Substitutions in a nanobody against a Dokdonia STAS/SEC14 domain-containing protein

Target, a STAS/SEC14 domain-containing protein from unclassified Dokdonia: MIIELNIADDTLGFVYENKIAQDGVNQVKAAIEKKLESHDKINIYLEDDDVDEIEIRAFIDHTFFDISYAKRINRLVIVSNRSWIRRVVRLKDLLMTSDVKAYSSKKRVDALCWVMKK

Starting nanobody, numbered sequentially along the chain: DVQLVESGGGLVQPGGSLRLSCAYSGSSSFIFEIDWYRQAPGKERELVAGIALLASFSADSTNYADSVKGRFTISRDSAKNTVYLQMNSLKPEDTAVYYCNAHAVRGGDEYNYWGQGTQVTVSS

This is the structural model for those sequences.
Amino acid sequence: MIIELNIADDTLGFVYENKIAQDGVNQVKAAIEKKLESHDKINIYLEDDDVDEIEIRAFIDHTFFDISYAKRINRLVIVSNRSWIRRVVRLKDLLMTSDVKAYSSKKRVDALCWVMKK
Amino acid sequence: DVQLVESGGGLVQPGGSLRLSCAYSGSSSFIFEIDWYRQAPGKERELVAGIALLASFSADSTNYADSVKGRFTISRDSAKNTVYLQMNSLKPEDTAVYYCNAHAVRGGDEYNYWGQGTQVTVSS
């Protein structure tokens, strides 16, 4: 399940609950594309709220989507307690022109502060 | 920027119930937590209950002071931007001014906002 957060006018948040699956990834993609109809660039907050299951194809699809939209993303922050997800995020930072950071769930407020900074 | 409007206080008999509401708004701020505090005359303000708004909508996003566990329930209606405190089995020692407190981020910094308070009186 995916929960959408309107963090700021130029900043969208998404929380994966229970499972990272293709239907949730499709909702994230659609929401980002809709927001970009009115903004040249946006910031994105993504959280894995201790999901029980990750569909690998869906995760890969989301990763490629972020890379393909790098010029439209200013800051991307990812919150997860899974260290391997945070390592994938750091590789995304090397491949994207966007600023990309990863935090553990205990650092959610720090992630929020970073993604909203001016 | 952030505004908090509290309501639902009043006079009630012991064993009765009240529901407090905290309507919150902030155009430039993202509110990530709402807490209820209370302050009885001559006492320090104390935390009663809190709810995290940022990522989790589960029961694990709430916390309670020991003195109110099982009697008070904090909840939210995201569509109305309102947090509720349902107070059941009220006791005279619950008499206090109840304050809504919001934690928010604006421009990369954290801010803390207080409502005006609403009086709850539990008396025969």

All structures and binding outcomes here are computational predictions, and none comes from an assay.

Trial 1 combines F30L and F32L in CDR1 with V105T in CDR3. In silico, affinity falls sharply relative to the reference, which is the best design so far and here the starting nanobody. In the reference, Phe30 rests on target Ile7, Leu112 and Met116, Phe32 on target Val109 and Leu112, and Val105 on target Leu112, Cys113 and Met116. The variant has no reliable pose. Losing two rings and adding a hydroxyl probably weakens the fit to this hydrophobic patch.

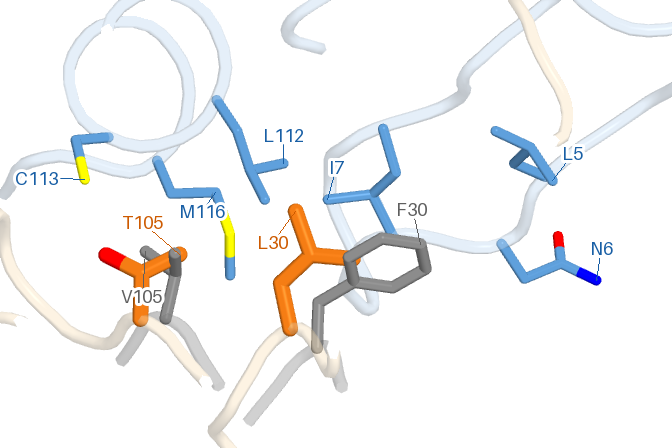
F30L and V105T overlaid on the earlier pose near target Ile7, Leu112, Cys113 and Met116, with old side chains gray, new ones orange and target residues blue. In every panel, a dashed line is a polar contact in that particular model; the discussion ignores those that don't recur across predictions.

Trial 2 makes A55G in CDR2. This binder is predicted to stick far worse than the reference. Ala55 lies against target Arg108, and with glycine the complex cannot be placed confidently. The lost methyl contact or a looser loop may be responsible in this sequence context.

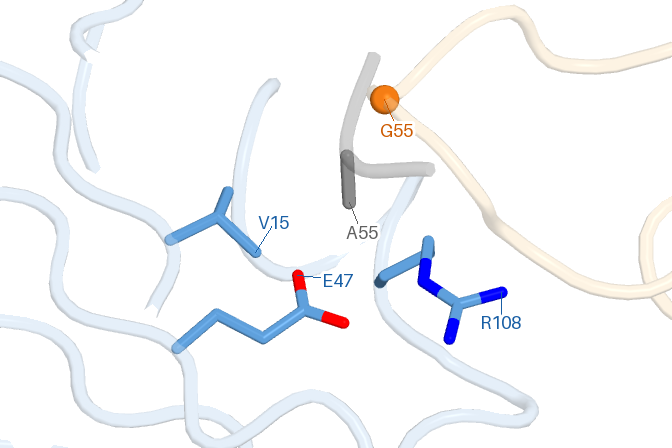
A55G near target Val15, Glu47 and Arg108.

Trial 3 makes E110P in CDR3, and the prediction comes back better than the reference. Glu110 leans on target Val109, whereas Pro110 sits against target Cys113. Proline removes a charge beside nonpolar helical residues and restricts the backbone, and either effect could help. This variant becomes the reference.

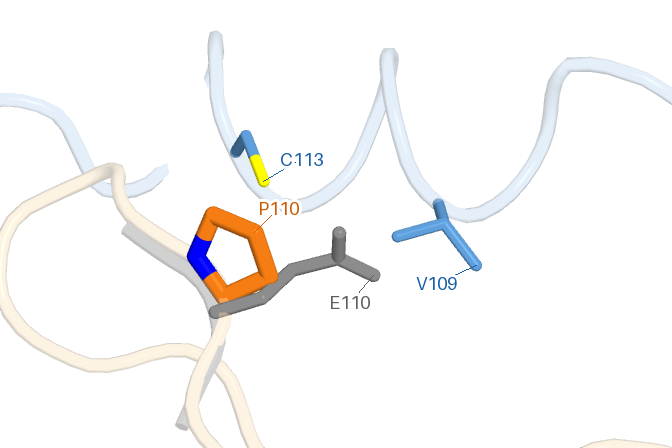
E110P with target Val109 and Cys113.

Trial 4 combines F32Y, F57K and N112S. The variant engages the target more strongly than the reference in the model. Tyr32 keeps the ring contacts with target Val109 and Leu112. In CDR2, Phe57 has no persistent contact in the reference, but Lys57 reaches an acidic target loop. It forms a salt bridge with Asp52 and hydrogen bonds from its own backbone to Asp49 and to the backbone of Asp50. Binder position 112, in CDR3, has no lasting contact either way. Charge pairing is a plausible source of the gain, though it is not tested alone. All three substitutions carry forward.

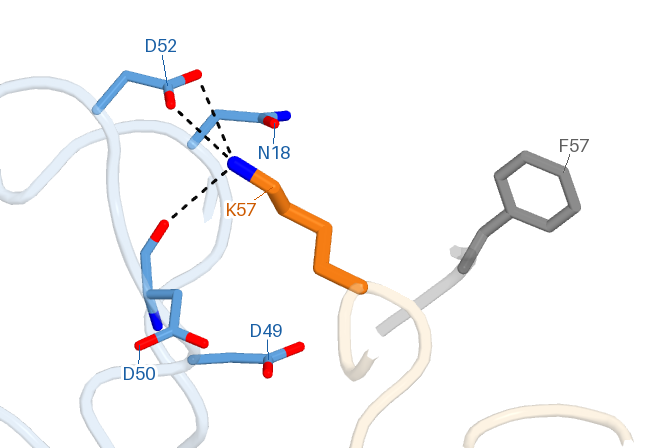
F57K near target Asp49, Asp50 and Asp52, with the old binder overlaid on the new pose.

Trial 5 combines A55G, R106Y and G107Q. Judged against the reference, the set improves predicted binding. In CDR3, Gly107 only grazes target Met116, Lys117 and Lys118, while Gln107 has a side chain to lay against Lys118. Binder position 106 holds no contact before or after. Ala55 now merely brushes target Glu47, Asp49 and Arg108, as does Gly55, which may explain why the substitution that is so costly in trial 2 is tolerated here. All three join the reference.

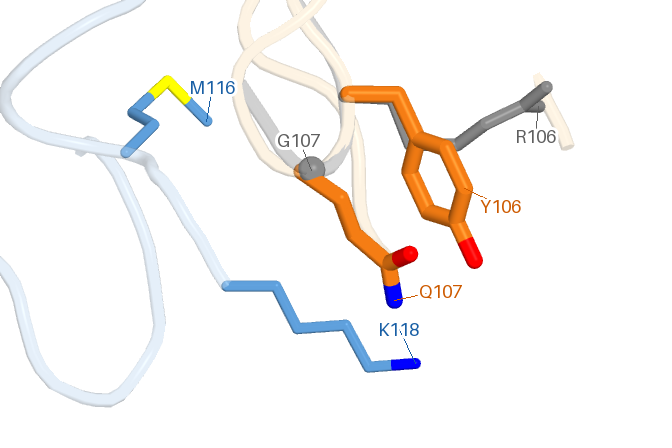
G107Q and R106Y near target Met116 and Lys118.

Trial 6 combines Y32L, L54R and P110L. Computed affinity declines steeply from the reference, and the pose changes. Leu32 keeps target Leu112 but loses Val109. In CDR2, Leu54 packs against target Arg108 and Leu112. Arg54 instead touches target Val15 and forms a salt bridge with Glu47, but brings its positive charge close to Arg108. Leu110 spreads over target Leu112, Cys113 and Met116. Repulsion and the missing ring may outweigh the new contacts.

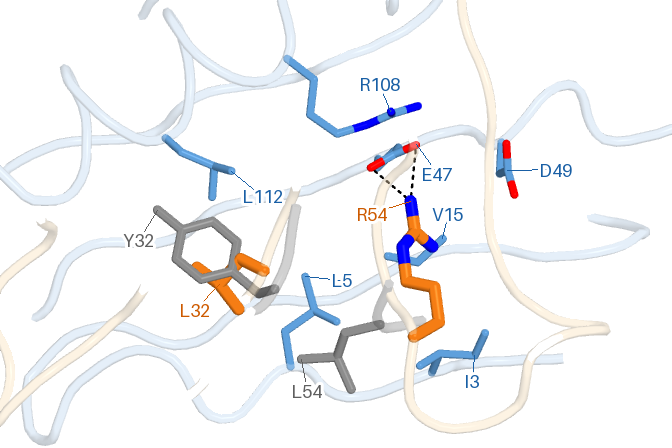
L54R and Y32L near target Val15, Glu47, Arg108 and Leu112, with the old binder overlaid on the new pose.

Trial 7 makes Y32K. The binder bearing it is expected to stick much less well than the reference. Tyr32 covers target Val109 and Leu112, and with lysine no dependable pose emerges. A flexible, charged chain is probably a poor replacement for a ring on these nonpolar residues.

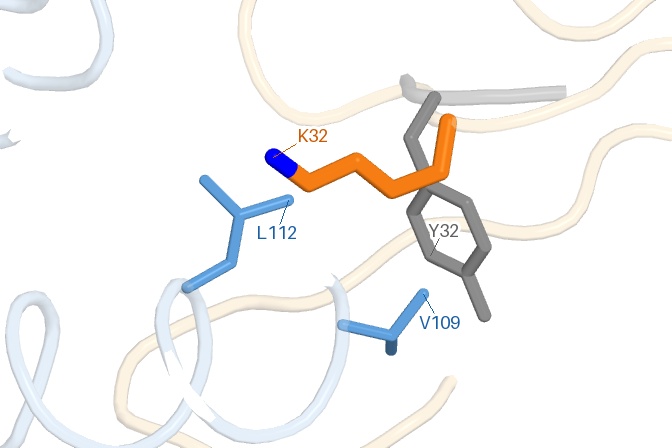
Y32K overlaid on the earlier pose beside target Val109 and Leu112.

Trial 8 combines L54G, G55N and K57I, and the prediction is worse than the reference. Gly54 gives up the leucine's packing on target Arg108 and Leu112 and only skims Ile3 and Leu5. Asn55 gains a hydrogen bond to target Glu17, but Ile57 loses every link to the acidic loop. The new bond apparently cannot repay those losses.

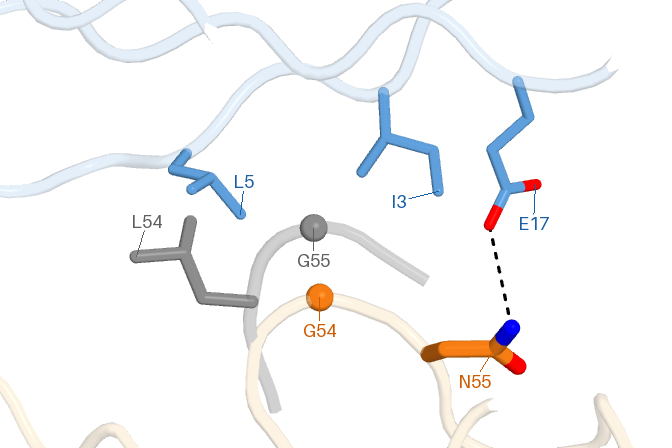
L54G and G55N near target Ile3, Leu5 and Glu17, with the old binder overlaid on the new pose.

Trial 9 combines Y32R, V105D and P110R. The variant is modelled as engaging far less strongly than the reference, and its placement is uncertain. The three original residues together cover target Val109, Leu112, Cys113 and Met116. Burying charges against that surface would likely cost hydration with little in return.

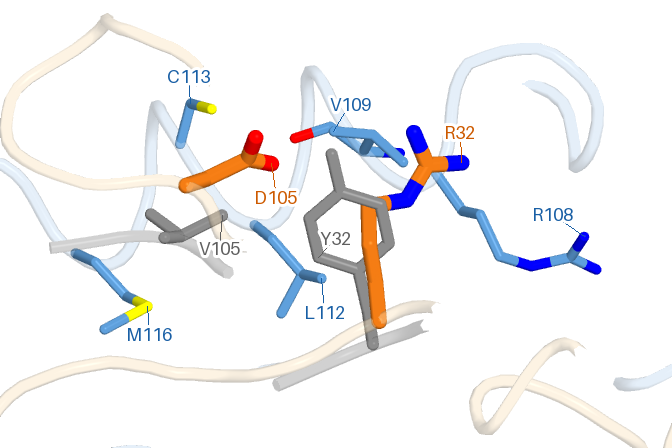
V105D and Y32R overlaid on the earlier pose near target Val109, Leu112, Cys113 and Met116.

Trial 10 combines L54I, G55P and V105F. Against the reference, these greatly diminish predicted binding. Ile54 keeps target Arg108 but loses Leu112, Pro55 meets target Ile3, and Phe105 touches the same residues as valine. Elsewhere, Phe30 loses target Met116, Lys57 its salt bridge to target Asp52, and Gln107 its contact with target Lys118. The changes in shape seem to disturb all three binder loops.

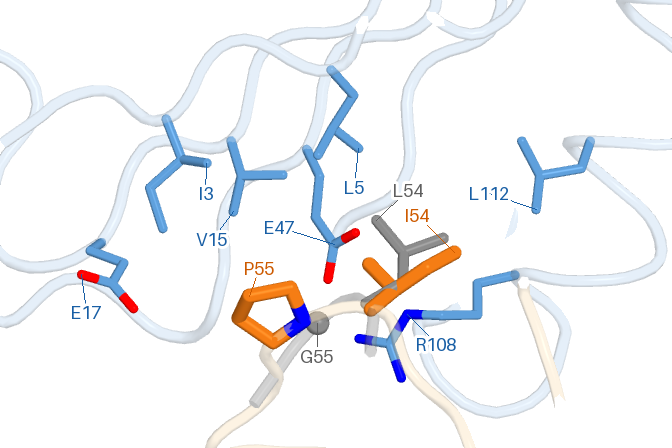
L54I and G55P near target Ile3, Arg108 and Leu112.

Trial 11 makes I34V in CDR1. In silico, affinity is on par with the reference. Neither side chain maintains contact with the target, which fits the neutral result. The reference keeps Ile34.

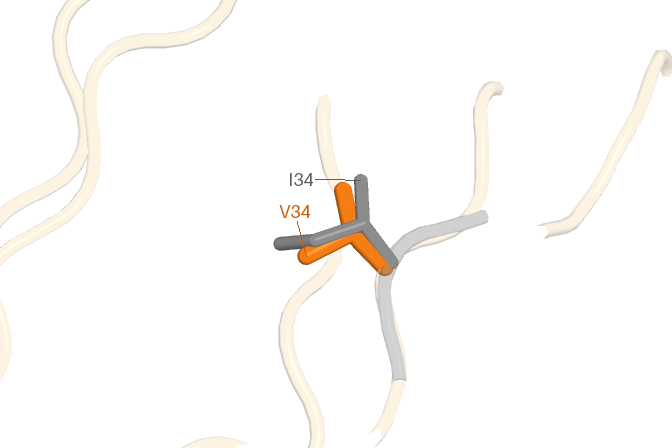
I34V, with no target residue close enough to be drawn.

Trial 12 makes V105W. This binder is predicted to stick far worse than the reference. Valine nestles against target Leu112, Cys113 and Met116, while tryptophan yields no trustworthy pose. The indole is hydrophobic but probably too large for the space.

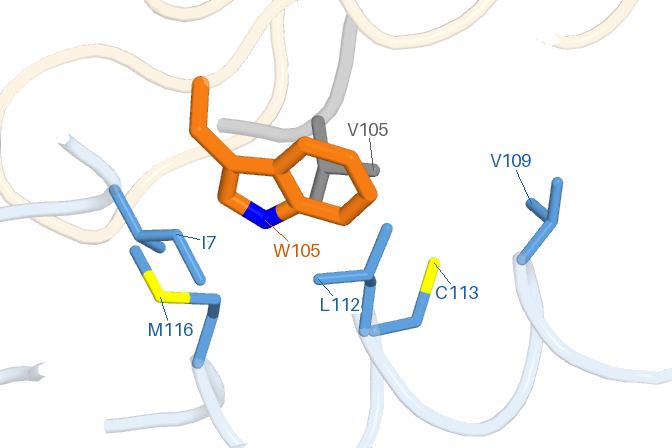
V105W near target Leu112, Cys113 and Met116.

Trial 13 combines Y32R, L54F and G108I, and the prediction is much worse than the reference, with no well-defined complex. In the reference, Tyr32 and Leu54 both contact target Leu112, and Gly108 in CDR3 makes a backbone-to-backbone hydrogen bond with target Met116. Charge at 32, bulk at 54 or a branched side chain constraining 108 could each interfere.

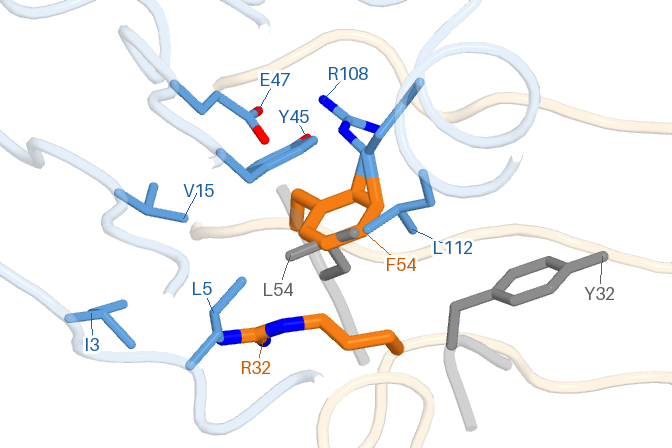
L54F and Y32R near target Val15, Glu47, Arg108 and Leu112.

Trial 14 makes V105F alone. In the model, the variant engages the target far more weakly than the reference. Phe105 still reaches target Leu112, Cys113 and Met116, but Phe30 loses its packing on target Met116, Gly108 its hydrogen bond to that residue, and Gln107 its contact with target Lys118. The larger ring appears to keep its own contacts by displacing its neighbors.

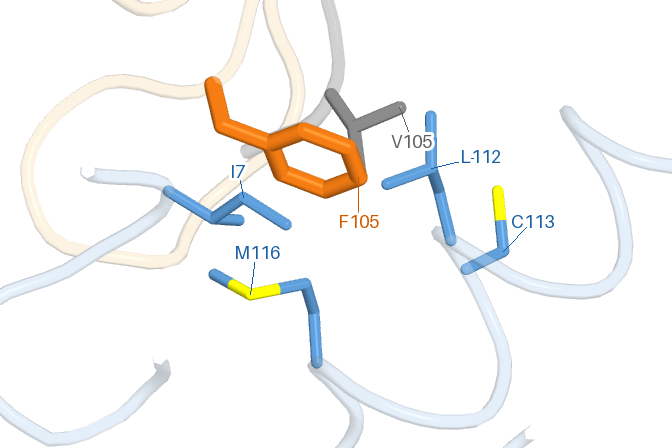
V105F near target Ile7, Leu112, Cys113 and Met116.

Trial 15 combines Y32F, K57F and Q107G, restoring three starting residues. Judged against the reference, predicted binding is diminished. Phe32 packs as tyrosine does. Phe57 trades the salt bridge and hydrogen bonds for contact with target Val15, and Gly107 no longer packs against target Lys118. The contacts suggest that the loss arises at 57 or 107.

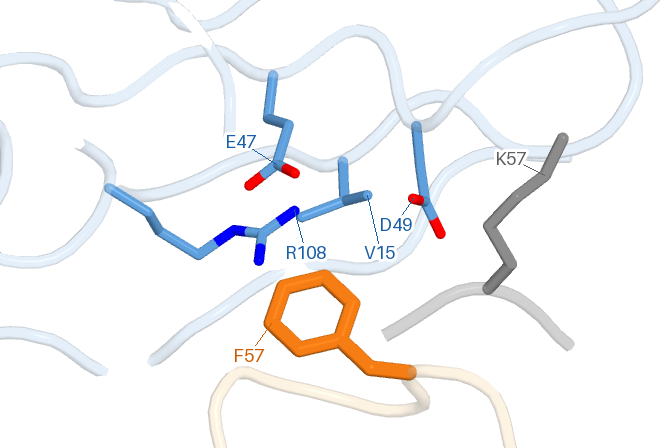
K57F near target Val15, Glu47 and Asp49, with the old binder overlaid on the new pose.

Trial 16 combines Q107V, D109F and P110I in CDR3. Computed affinity drops far below the reference. Val107 retains target Lys118, Phe109 loses the aspartate's faint touch on target Cys113, and Ile110 keeps Cys113 while adding target Val109. These contacts do not explain so large a decline.

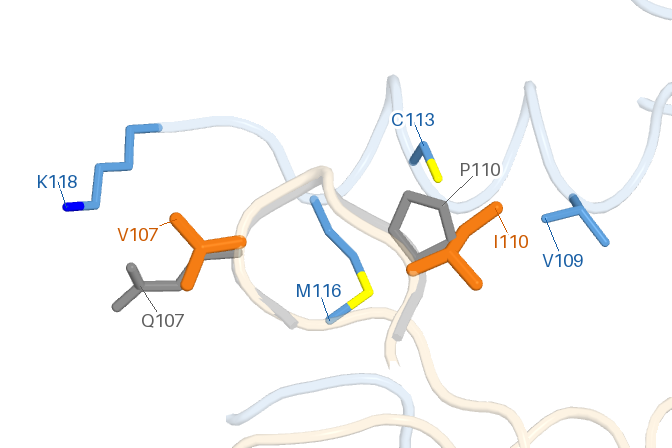
Q107V and P110I near target Val109, Cys113, Met116 and Lys118.

The best design is the one from trial 5, carrying F32Y, A55G, F57K, R106Y, G107Q, E110P and N112S. It is predicted to bind far better than the starting nanobody, with moderate confidence in the modelled interface.

Final nanobody: DVQLVESGGGLVQPGGSLRLSCAYSGSSSFIYEIDWYRQAPGKERELVAGIALLGSKSADSTNYADSVKGRFTISRDSAKNTVYLQMNSLKPEDTAVYYCNAHAVYQGDPYSYWGQGTQVTVSS

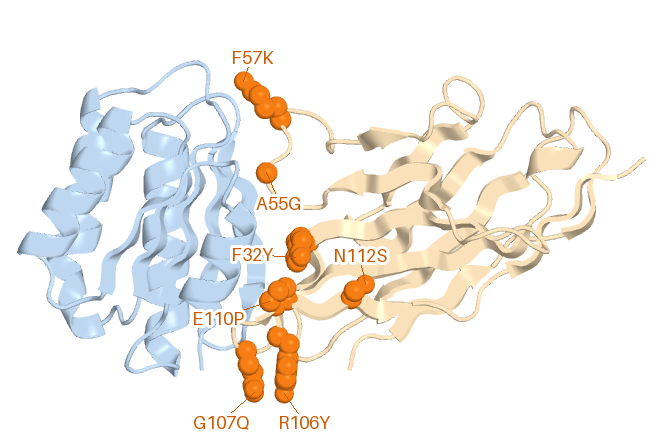
The final complex, with the target pale blue, the binder pale orange and side chains that differ from the start as orange spheres.

The predictions favor a close hydrophobic fit to target Val109, Leu112, Cys113 and Met116. On the binder, this means an aromatic ring at 32, a compact valine at 105 and proline at 110, supported by Phe30, which also reaches target Leu5 and Ile7, and by Leu54 against target Arg108 and Leu112. At the edges, they favor Lys57 facing the target's acidic loop, Gln107 against target Lys118, and Gly108 bonded to the backbone of target Met116. The evidence for positions 30, 54, 57, 107 and 108 comes only from combined substitutions. The predictions argue against charges on the hydrophobic patch, large rings at 105, and new contacts gained at the expense of neighboring ones.